# Side-chain changes in a nanobody designed against thioredoxin

The target is thioredoxin.

Target sequence: MVHKVAKKAEFDSILKSHERVAVDFTATWCGPCKMIGPKFEKLAEKYSSIKFIKVDVDENSETSEAHGISAMPTFKFFKNGLEVDKLVGANEGELDKRLLNLASL

Starting nanobody sequence: QLQLVESGGGLVQAGGSLRLSCTASGSADEMGWFRQGPGKEREFVASIYWSSGTTYYADSVKGRFTISRDNAKNTLYLQMNSLKSEDTAVYYCAALTRINPLSVKLHWGKGTRVTVSS

Predicted starting complex, target first:
């Protein structure tokens, strides 16, 4: 199950302690987010070298504001604490493609 | 560029009622209310799907608050009854607009303050 990060301090700590991080910026009332969420959970099993987390933008607004989130779902991909890619929208094929690329960096 | 303008906040005694309004400058697919109490995280209060009228409520407000809409005026309402001191918060209007079938944009109003005194 993908860990929901409720505080910015925890989010920042995860970026420092994991080489590869994939983040689902989501909201409970967002239809496309609900559609892709289970697929993101499944992909977490496929890419064991990547730390998968999620941020509820309504609950953890400090983190979402710091990362410029204005559309949902937004996926961000981090290598050694730095953002290396972004995907806006519930596109499973593009999500898998971006995760494959992150795993190879 | 969807603008959301809240009104109706104020000071009210516990047990009282207050009605919040939020006028949108255009169409939205879903609208709702969130609130942020002193020292707390922002939390969901209620939402309504604009086309179907289907509503959702946080457990803490069920039976006391009613969300509704006026399609002709692009206006969202929150009727708050049996108010408690713990309902004291800044109440934010929020809207979701569809960018495409796979993504939505979130819009926030500036908020309206509700203070419930004993």
């Amino acid at each position: 199950m993908v860990h929901k990060v409720a505080k910015k301090a925890e989010f920042d700590s995860i970026l420092k302690s994991h080489e590869r991080v994939a983040v689902d910026f989501t909201a409970t009332w967002c239809g496309p987010c609900k559609m892709i969420g289970p697929k993101f959970e499944k992909l977490a099993e496929k890419y064991s070298s990547i730390k998968f987390i999620k941020v509820d933008v309504d609950e953890n607004s400090e983190t979402s504001e710091a990362h410029g989130i204005s559309a949902m779902p937004t996926f961000k991909f981090f290598k050694n604490g730095l953002e290396v890619d972004k995907l806006v929208g519930a596109n499973e094929g593009e999500l898998d493609k971006r995760l494959l690329n992150l795993a190879s960096l | 560029q969807l603008q959301l303008v809240e009104s109706g906040g104020g000071l009210v005694q516990a047990g009282g009622s207050l009605r919040l309004s939020c006028t949108a400058s255009g169409s939205a697919d879903e609208m709702g209310w969130f609130r942020q109490g002193p020292g707390k995280e922002r939390e969901f209060v209620a939402s309504i799907y604009w086309s179907s009228g289907t509503t959702y409520y946080a457990d803490s407000v069920k039976g006391r608050f009613t969300i509704s809409r006026d399609n002709a005026k692009n206006t969202l309402y929150l009727q708050m009854n049996s108010l408690k001191s713990e309902d004291t918060a800044v109440y934010y209007c929020a809207a979701l607009t569809r960018i495409n079938p796979l993504s939505v944009k979130l819009h926030w109003g500036k908020g309206t303050r509700v203070t419930v005194s004993s």

All structures and outcomes described here are computed predictions, not measurements.

## 1. L96F

The binder carrying L96F is predicted to bind far less well than the starting design, which remains the current lead. Binder Leu96 rests against target Trp29, whereas the Phe96 variant has no reliable placement on the target. The aromatic ring is probably too bulky for this space.

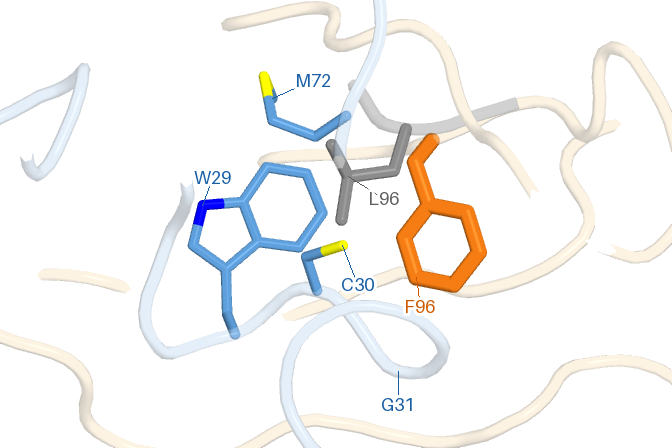
L96F, with the old side chain in gray, the new one in orange, and target Trp29, Cys30, Gly31 and Met72 in blue. Throughout, dashed lines are the polar contacts of just the one model drawn; the text counts only contacts that most of the models share.

## 2. E30W

E30W is expected to weaken binding sharply and is dropped. Binder Glu30 also lies against target Trp29, and with tryptophan in its place no well-defined complex emerges. A large, rigid ring may crowd the target's own tryptophan.

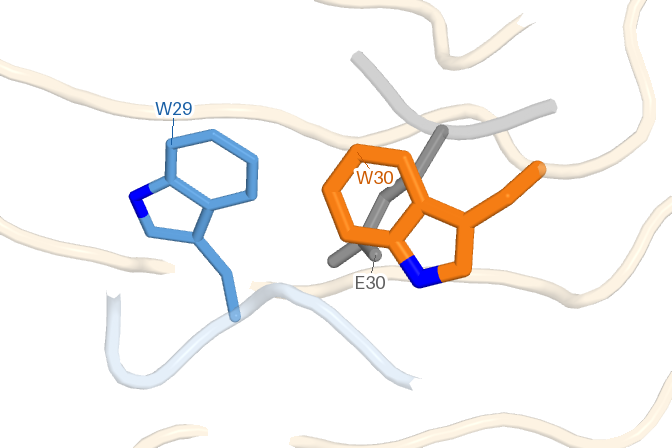
E30W beside target Trp29.

## 3. S103A

Introduced into the binder, S103A is a predicted improvement, and the variant becomes the current lead. Binder Ser103 grazes target Pro32, Met72, Pro73, Val88 and Gly89, and Ala103 grazes all but Pro73. These faint contacts explain little, although a methyl group may suit the largely nonpolar surroundings better than a hydroxyl.

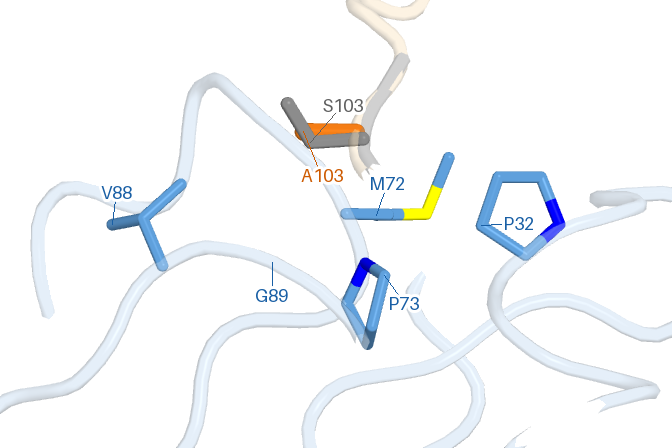
S103A among target Pro32, Met72, Pro73, Val88 and Gly89.

## 4. Y49F

The Y49F variant roughly matches the current lead in predicted binding and is not adopted. Neither tyrosine nor phenylalanine at binder position 49 makes a persistent target contact, so the hydroxyl appears to matter little in this design.

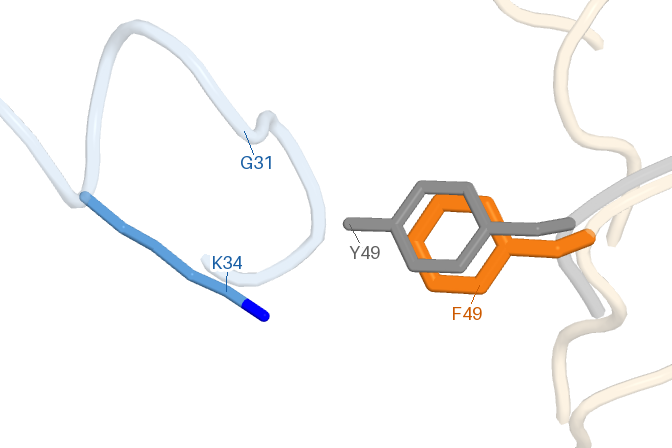
Y49F with target Gly31 and Lys34.

## 5. L102Y and V104W

Together, L102Y and V104W are expected to weaken binding greatly, and neither is kept. Binder Leu102 lies along target Gly89, Ala90 and Asn91, while binder Val104 sits against target Cys30, Pro32 and Met72. Their backbones hydrogen-bond to those of target Ala90 and Met72, respectively. The variant cannot be placed with confidence. Larger rings may push the backbones apart, but the effects of the two changes cannot be separated.

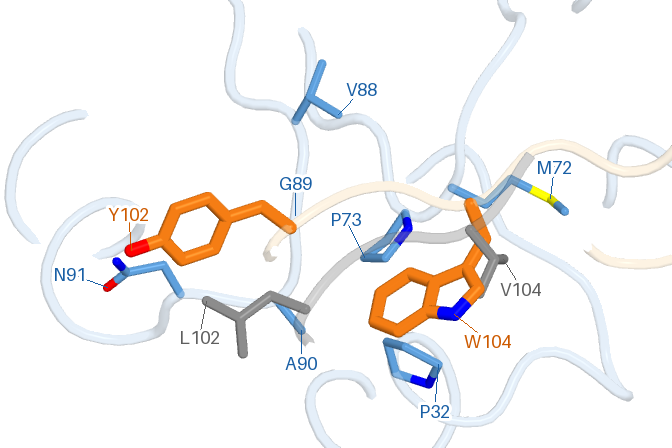
L102Y and V104W laid onto the earlier design's pose, with target Pro32, Met72, Gly89, Ala90 and Asn91.

## 6. L96W

L96W is a major setback for modelled binding and is discarded. The contact of binder Leu96 with target Trp29 gives way to an uncertain arrangement of the two proteins. Phenylalanine behaves the same way, which supports a size limit at this position.

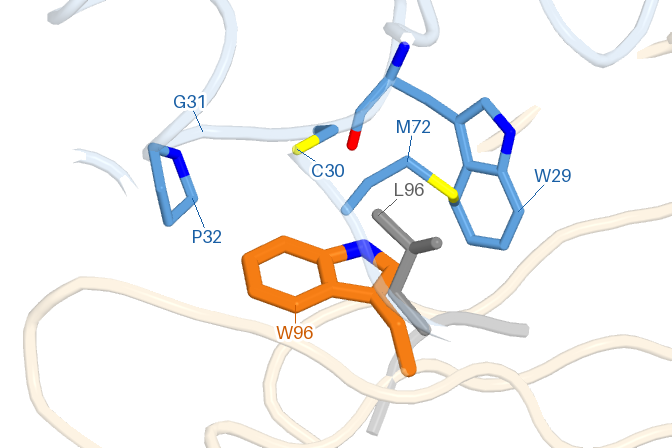
L96W with target Trp29, Cys30, Gly31, Pro32 and Met72.

## 7. Y49F and K105E

The binder carrying Y49F and K105E is predicted to bind about as well as the current lead, which stays in place. Binder residue 49 again has no lasting contact, and Glu105, like Lys105, only brushes target Ser70 and Ala71. Reversing the charge at this peripheral site seems to be tolerated.

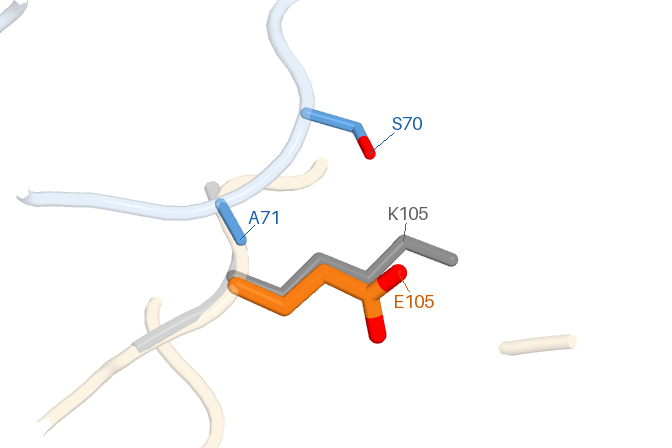
K105E beside target Ser70 and Ala71.

## 8. L106Y

L106Y is expected to weaken binding and is not retained. Binder Leu106 contacts target Trp29 and Met72. Tyr106 keeps these contacts, reaches target Val57 and Asp58, hydrogen-bonds to Trp29 and Asp58, and pairs its backbone with that of target Ser70. The added contacts do not explain the decline, and they show that a richer network need not mean a better design.

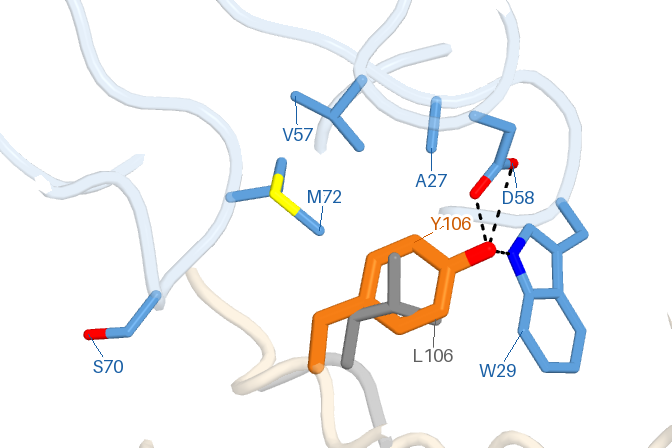
L106Y among target Trp29, Val57, Asp58, Ser70 and Met72.

## 9. K105D

K105D is a setback for predicted binding, so the current lead keeps Lys105. Both side chains only skim target Ser70 and Ala71, leaving the result unexplained by contacts. Negative charge alone is an unlikely cause, since glutamate is tolerated in variant 7.

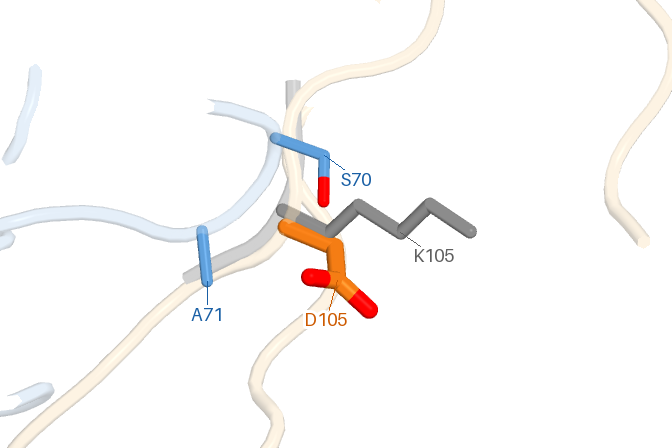
K105D beside target Ser70 and Ala71.

## 10. L106R

The L106R variant outperforms the current lead in computed binding and replaces it. Like leucine, binder Arg106 lies against target Trp29 and Met72, but it adds a hydrogen bond to the Trp29 backbone and a salt bridge with target Asp58. Elsewhere, binder Glu30 gains a hydrogen bond to target Trp29, while binder Val104 and Trp108 lose their packing against target Met72 and Asp58, respectively. Charge pairing, which neither leucine nor tyrosine offers, plausibly accounts for the gain.

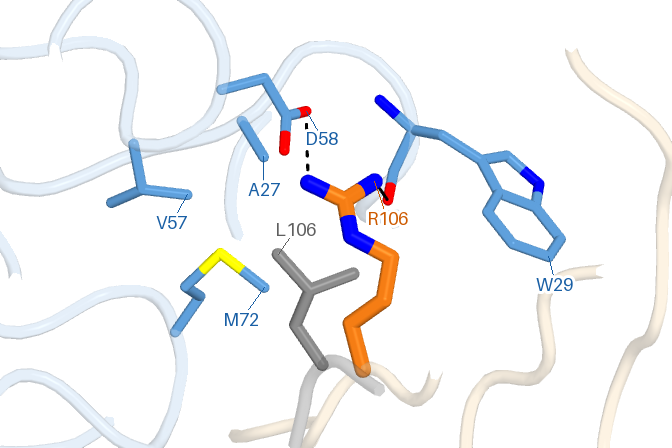
L106R among target Trp29, Val57, Asp58 and Met72.

## 11. L102V

L102V is expected to reduce binding and is set aside. Binder Val102 preserves the contacts with target Gly89 and Ala90 and the backbone hydrogen bond to Ala90, but loses leucine's contact with target Asn91. Valine is probably too short to cover this loop fully.

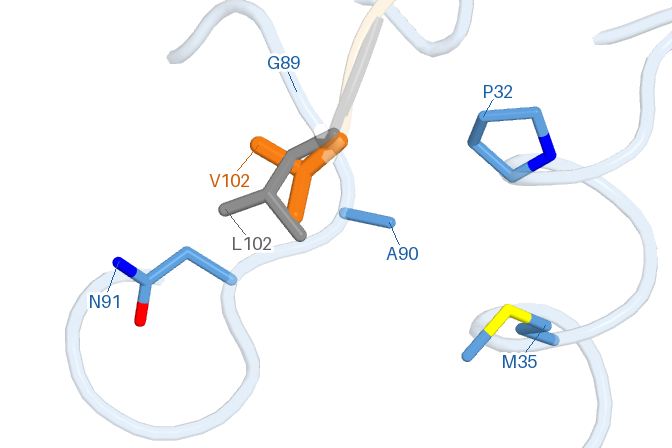
L102V with target Pro32, Met35, Gly89, Ala90 and Asn91.

## 12. M31I

Introduced into the current lead, M31I is a large predicted setback and is not kept. Binder Met31 makes only glancing contact with target Trp29, and Ile31 has no consistent target contact. So small a loss hardly explains the outcome. The β-branched isoleucine may instead disturb the nanobody's own packing.

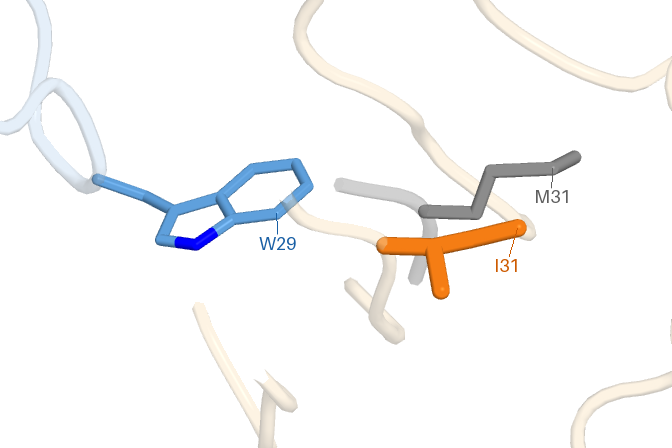
M31I with target Trp29.

## 13. A103Y

The binder carrying A103Y is predicted to bind less well than the current lead, so Ala103 stays. Where alanine lightly touches target Pro32, Met72, Val88 and Gly89, tyrosine presses against target Ala71, Val88 and Gly89. Meanwhile, binder Leu102 loses its packing against target Ala90 and Asn91, suggesting that the ring gains contact at its neighbour's expense.

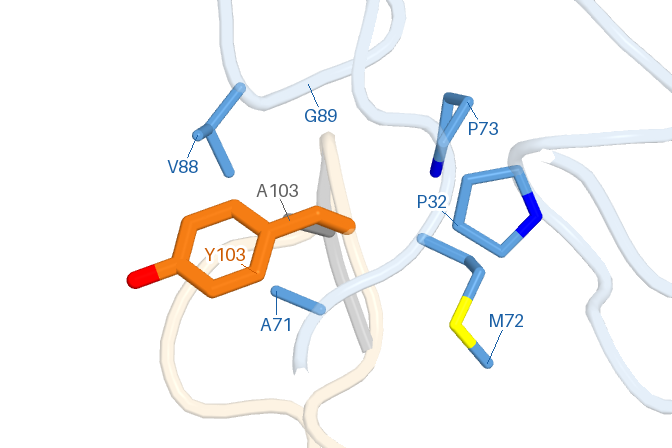
A103Y among target Pro32, Ala71, Met72, Val88 and Gly89.

## 14. E30S

E30S is expected to improve binding greatly, and this variant becomes the current lead. Binder Glu30 leans on target Trp29 and hydrogen-bonds to it, whereas Ser30 simply bonds to its backbone. Binder Tyr49 now meets target Trp29 and Gly31, and binder Leu96 reaches target Cys30, although binder Arg106 loses its packing against target Met72. A small polar residue probably lets the surfaces settle closer, consistent with the poor result for tryptophan here.

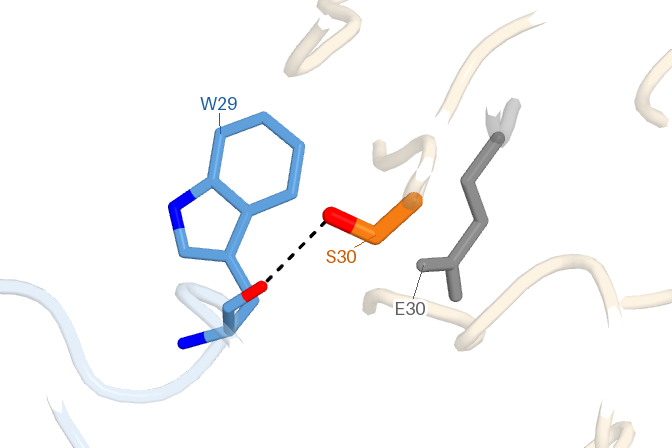
E30S beside target Trp29.

## 15. S47L and V104F

Introduced together, S47L and V104F are a severe setback for modelled binding, and both are dropped. In the current lead, Ser47 adjoins target Trp29, while Val104 fits against target Cys30, Pro32 and, once more, Met72, with which it shares a backbone hydrogen bond. The variant yields no dependable complex. Either enlargement could cause crowding, and neither is tested alone.

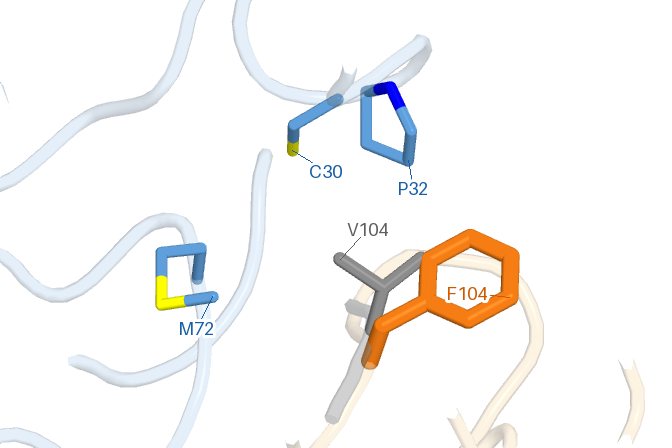
V104F with target Cys30, Pro32 and Met72.

## 16. Y49F and K105E

The variant carrying Y49F and K105E outperforms the current lead in predicted binding, and both changes are carried forward. Binder Tyr49 by now contacts target Trp29 and Gly31 and hydrogen-bonds to the backbone of target Thr28. Phe49 gives up that bond but spreads across target Trp29, Cys30, Gly31 and Lys34. Binder Lys105 grazes target Ser70, and Glu105 grazes Ala71 as well.

The broader packing may help, but neither change is isolated in this background. The same pair is neutral in variant 7, before L106R and E30S, which suggests that its value depends on the surrounding interface.

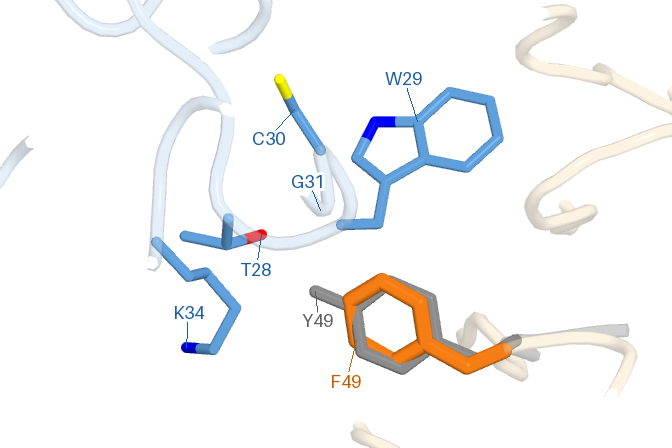
Y49F among target Thr28, Trp29, Cys30, Gly31 and Lys34.

## 17. D29W

D29W is expected to weaken binding substantially and is rejected. Binder Asp29 scarcely reaches target Pro32, while the new tryptophan rests against it. However, binder Arg98 loses its own packing against that proline, and binder Phe49 no longer lies against target Cys30 and Gly31. Binder Glu41 also comes close to the like-charged target Glu62. The bulky ring may tilt the nanobody out of its better fit.

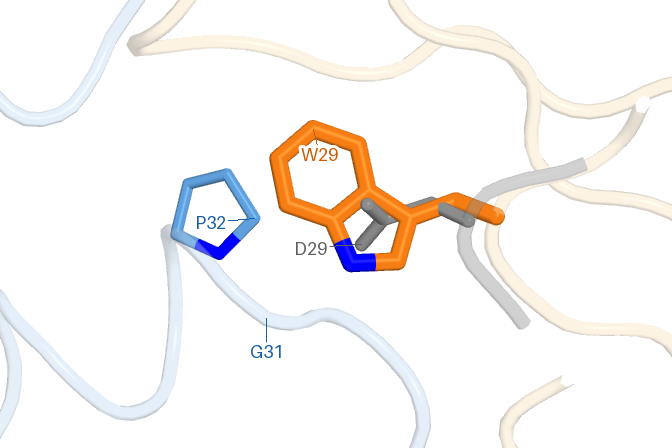
D29W beside target Gly31 and Pro32.

## Final design and target preferences

The best design overall is variant 16, which carries E30S, Y49F, S103A, K105E and L106R. It is predicted to bind far better than the starting design, and its interface is modelled with confidence.

Final sequence: QLQLVESGGGLVQAGGSLRLSCTASGSADSMGWFRQGPGKEREFVASIFWSSGTTYYADSVKGRFTISRDNAKNTLYLQMNSLKSEDTAVYYCAALTRINPLAVERHWGKGTRVTVSS

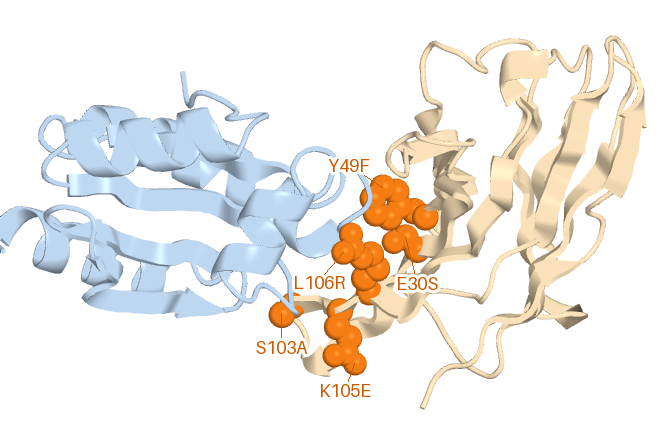
The final complex, with the target in pale blue, the binder in pale orange and the side chains that differ from the start as orange spheres.

The predictions favor a binder that closely surrounds target Trp29, here with Phe34, Ser47, Phe49, Ala94, Leu96 and Arg106. They prefer a small polar residue at binder position 30 to bond with the Trp29 backbone, an aromatic ring at 49, and a long, positively charged side chain at 106 to pair with target Asp58. Alongside these, binder Leu102 and Val104 supply aliphatic packing and backbone hydrogen bonds to target Ala90 and Met72, with a small alanine preferred between them.

The predictions disfavor aromatic residues at binder positions 29, 30, 96, 103 and 106, as well as paired enlargements at 104 and either 47 or 102. They also argue against shortening binder Leu102, replacing Met31 with isoleucine, or placing aspartate at 105, where lysine and glutamate are both accepted. On this surface, they favor close fit and complementary charge over added bulk.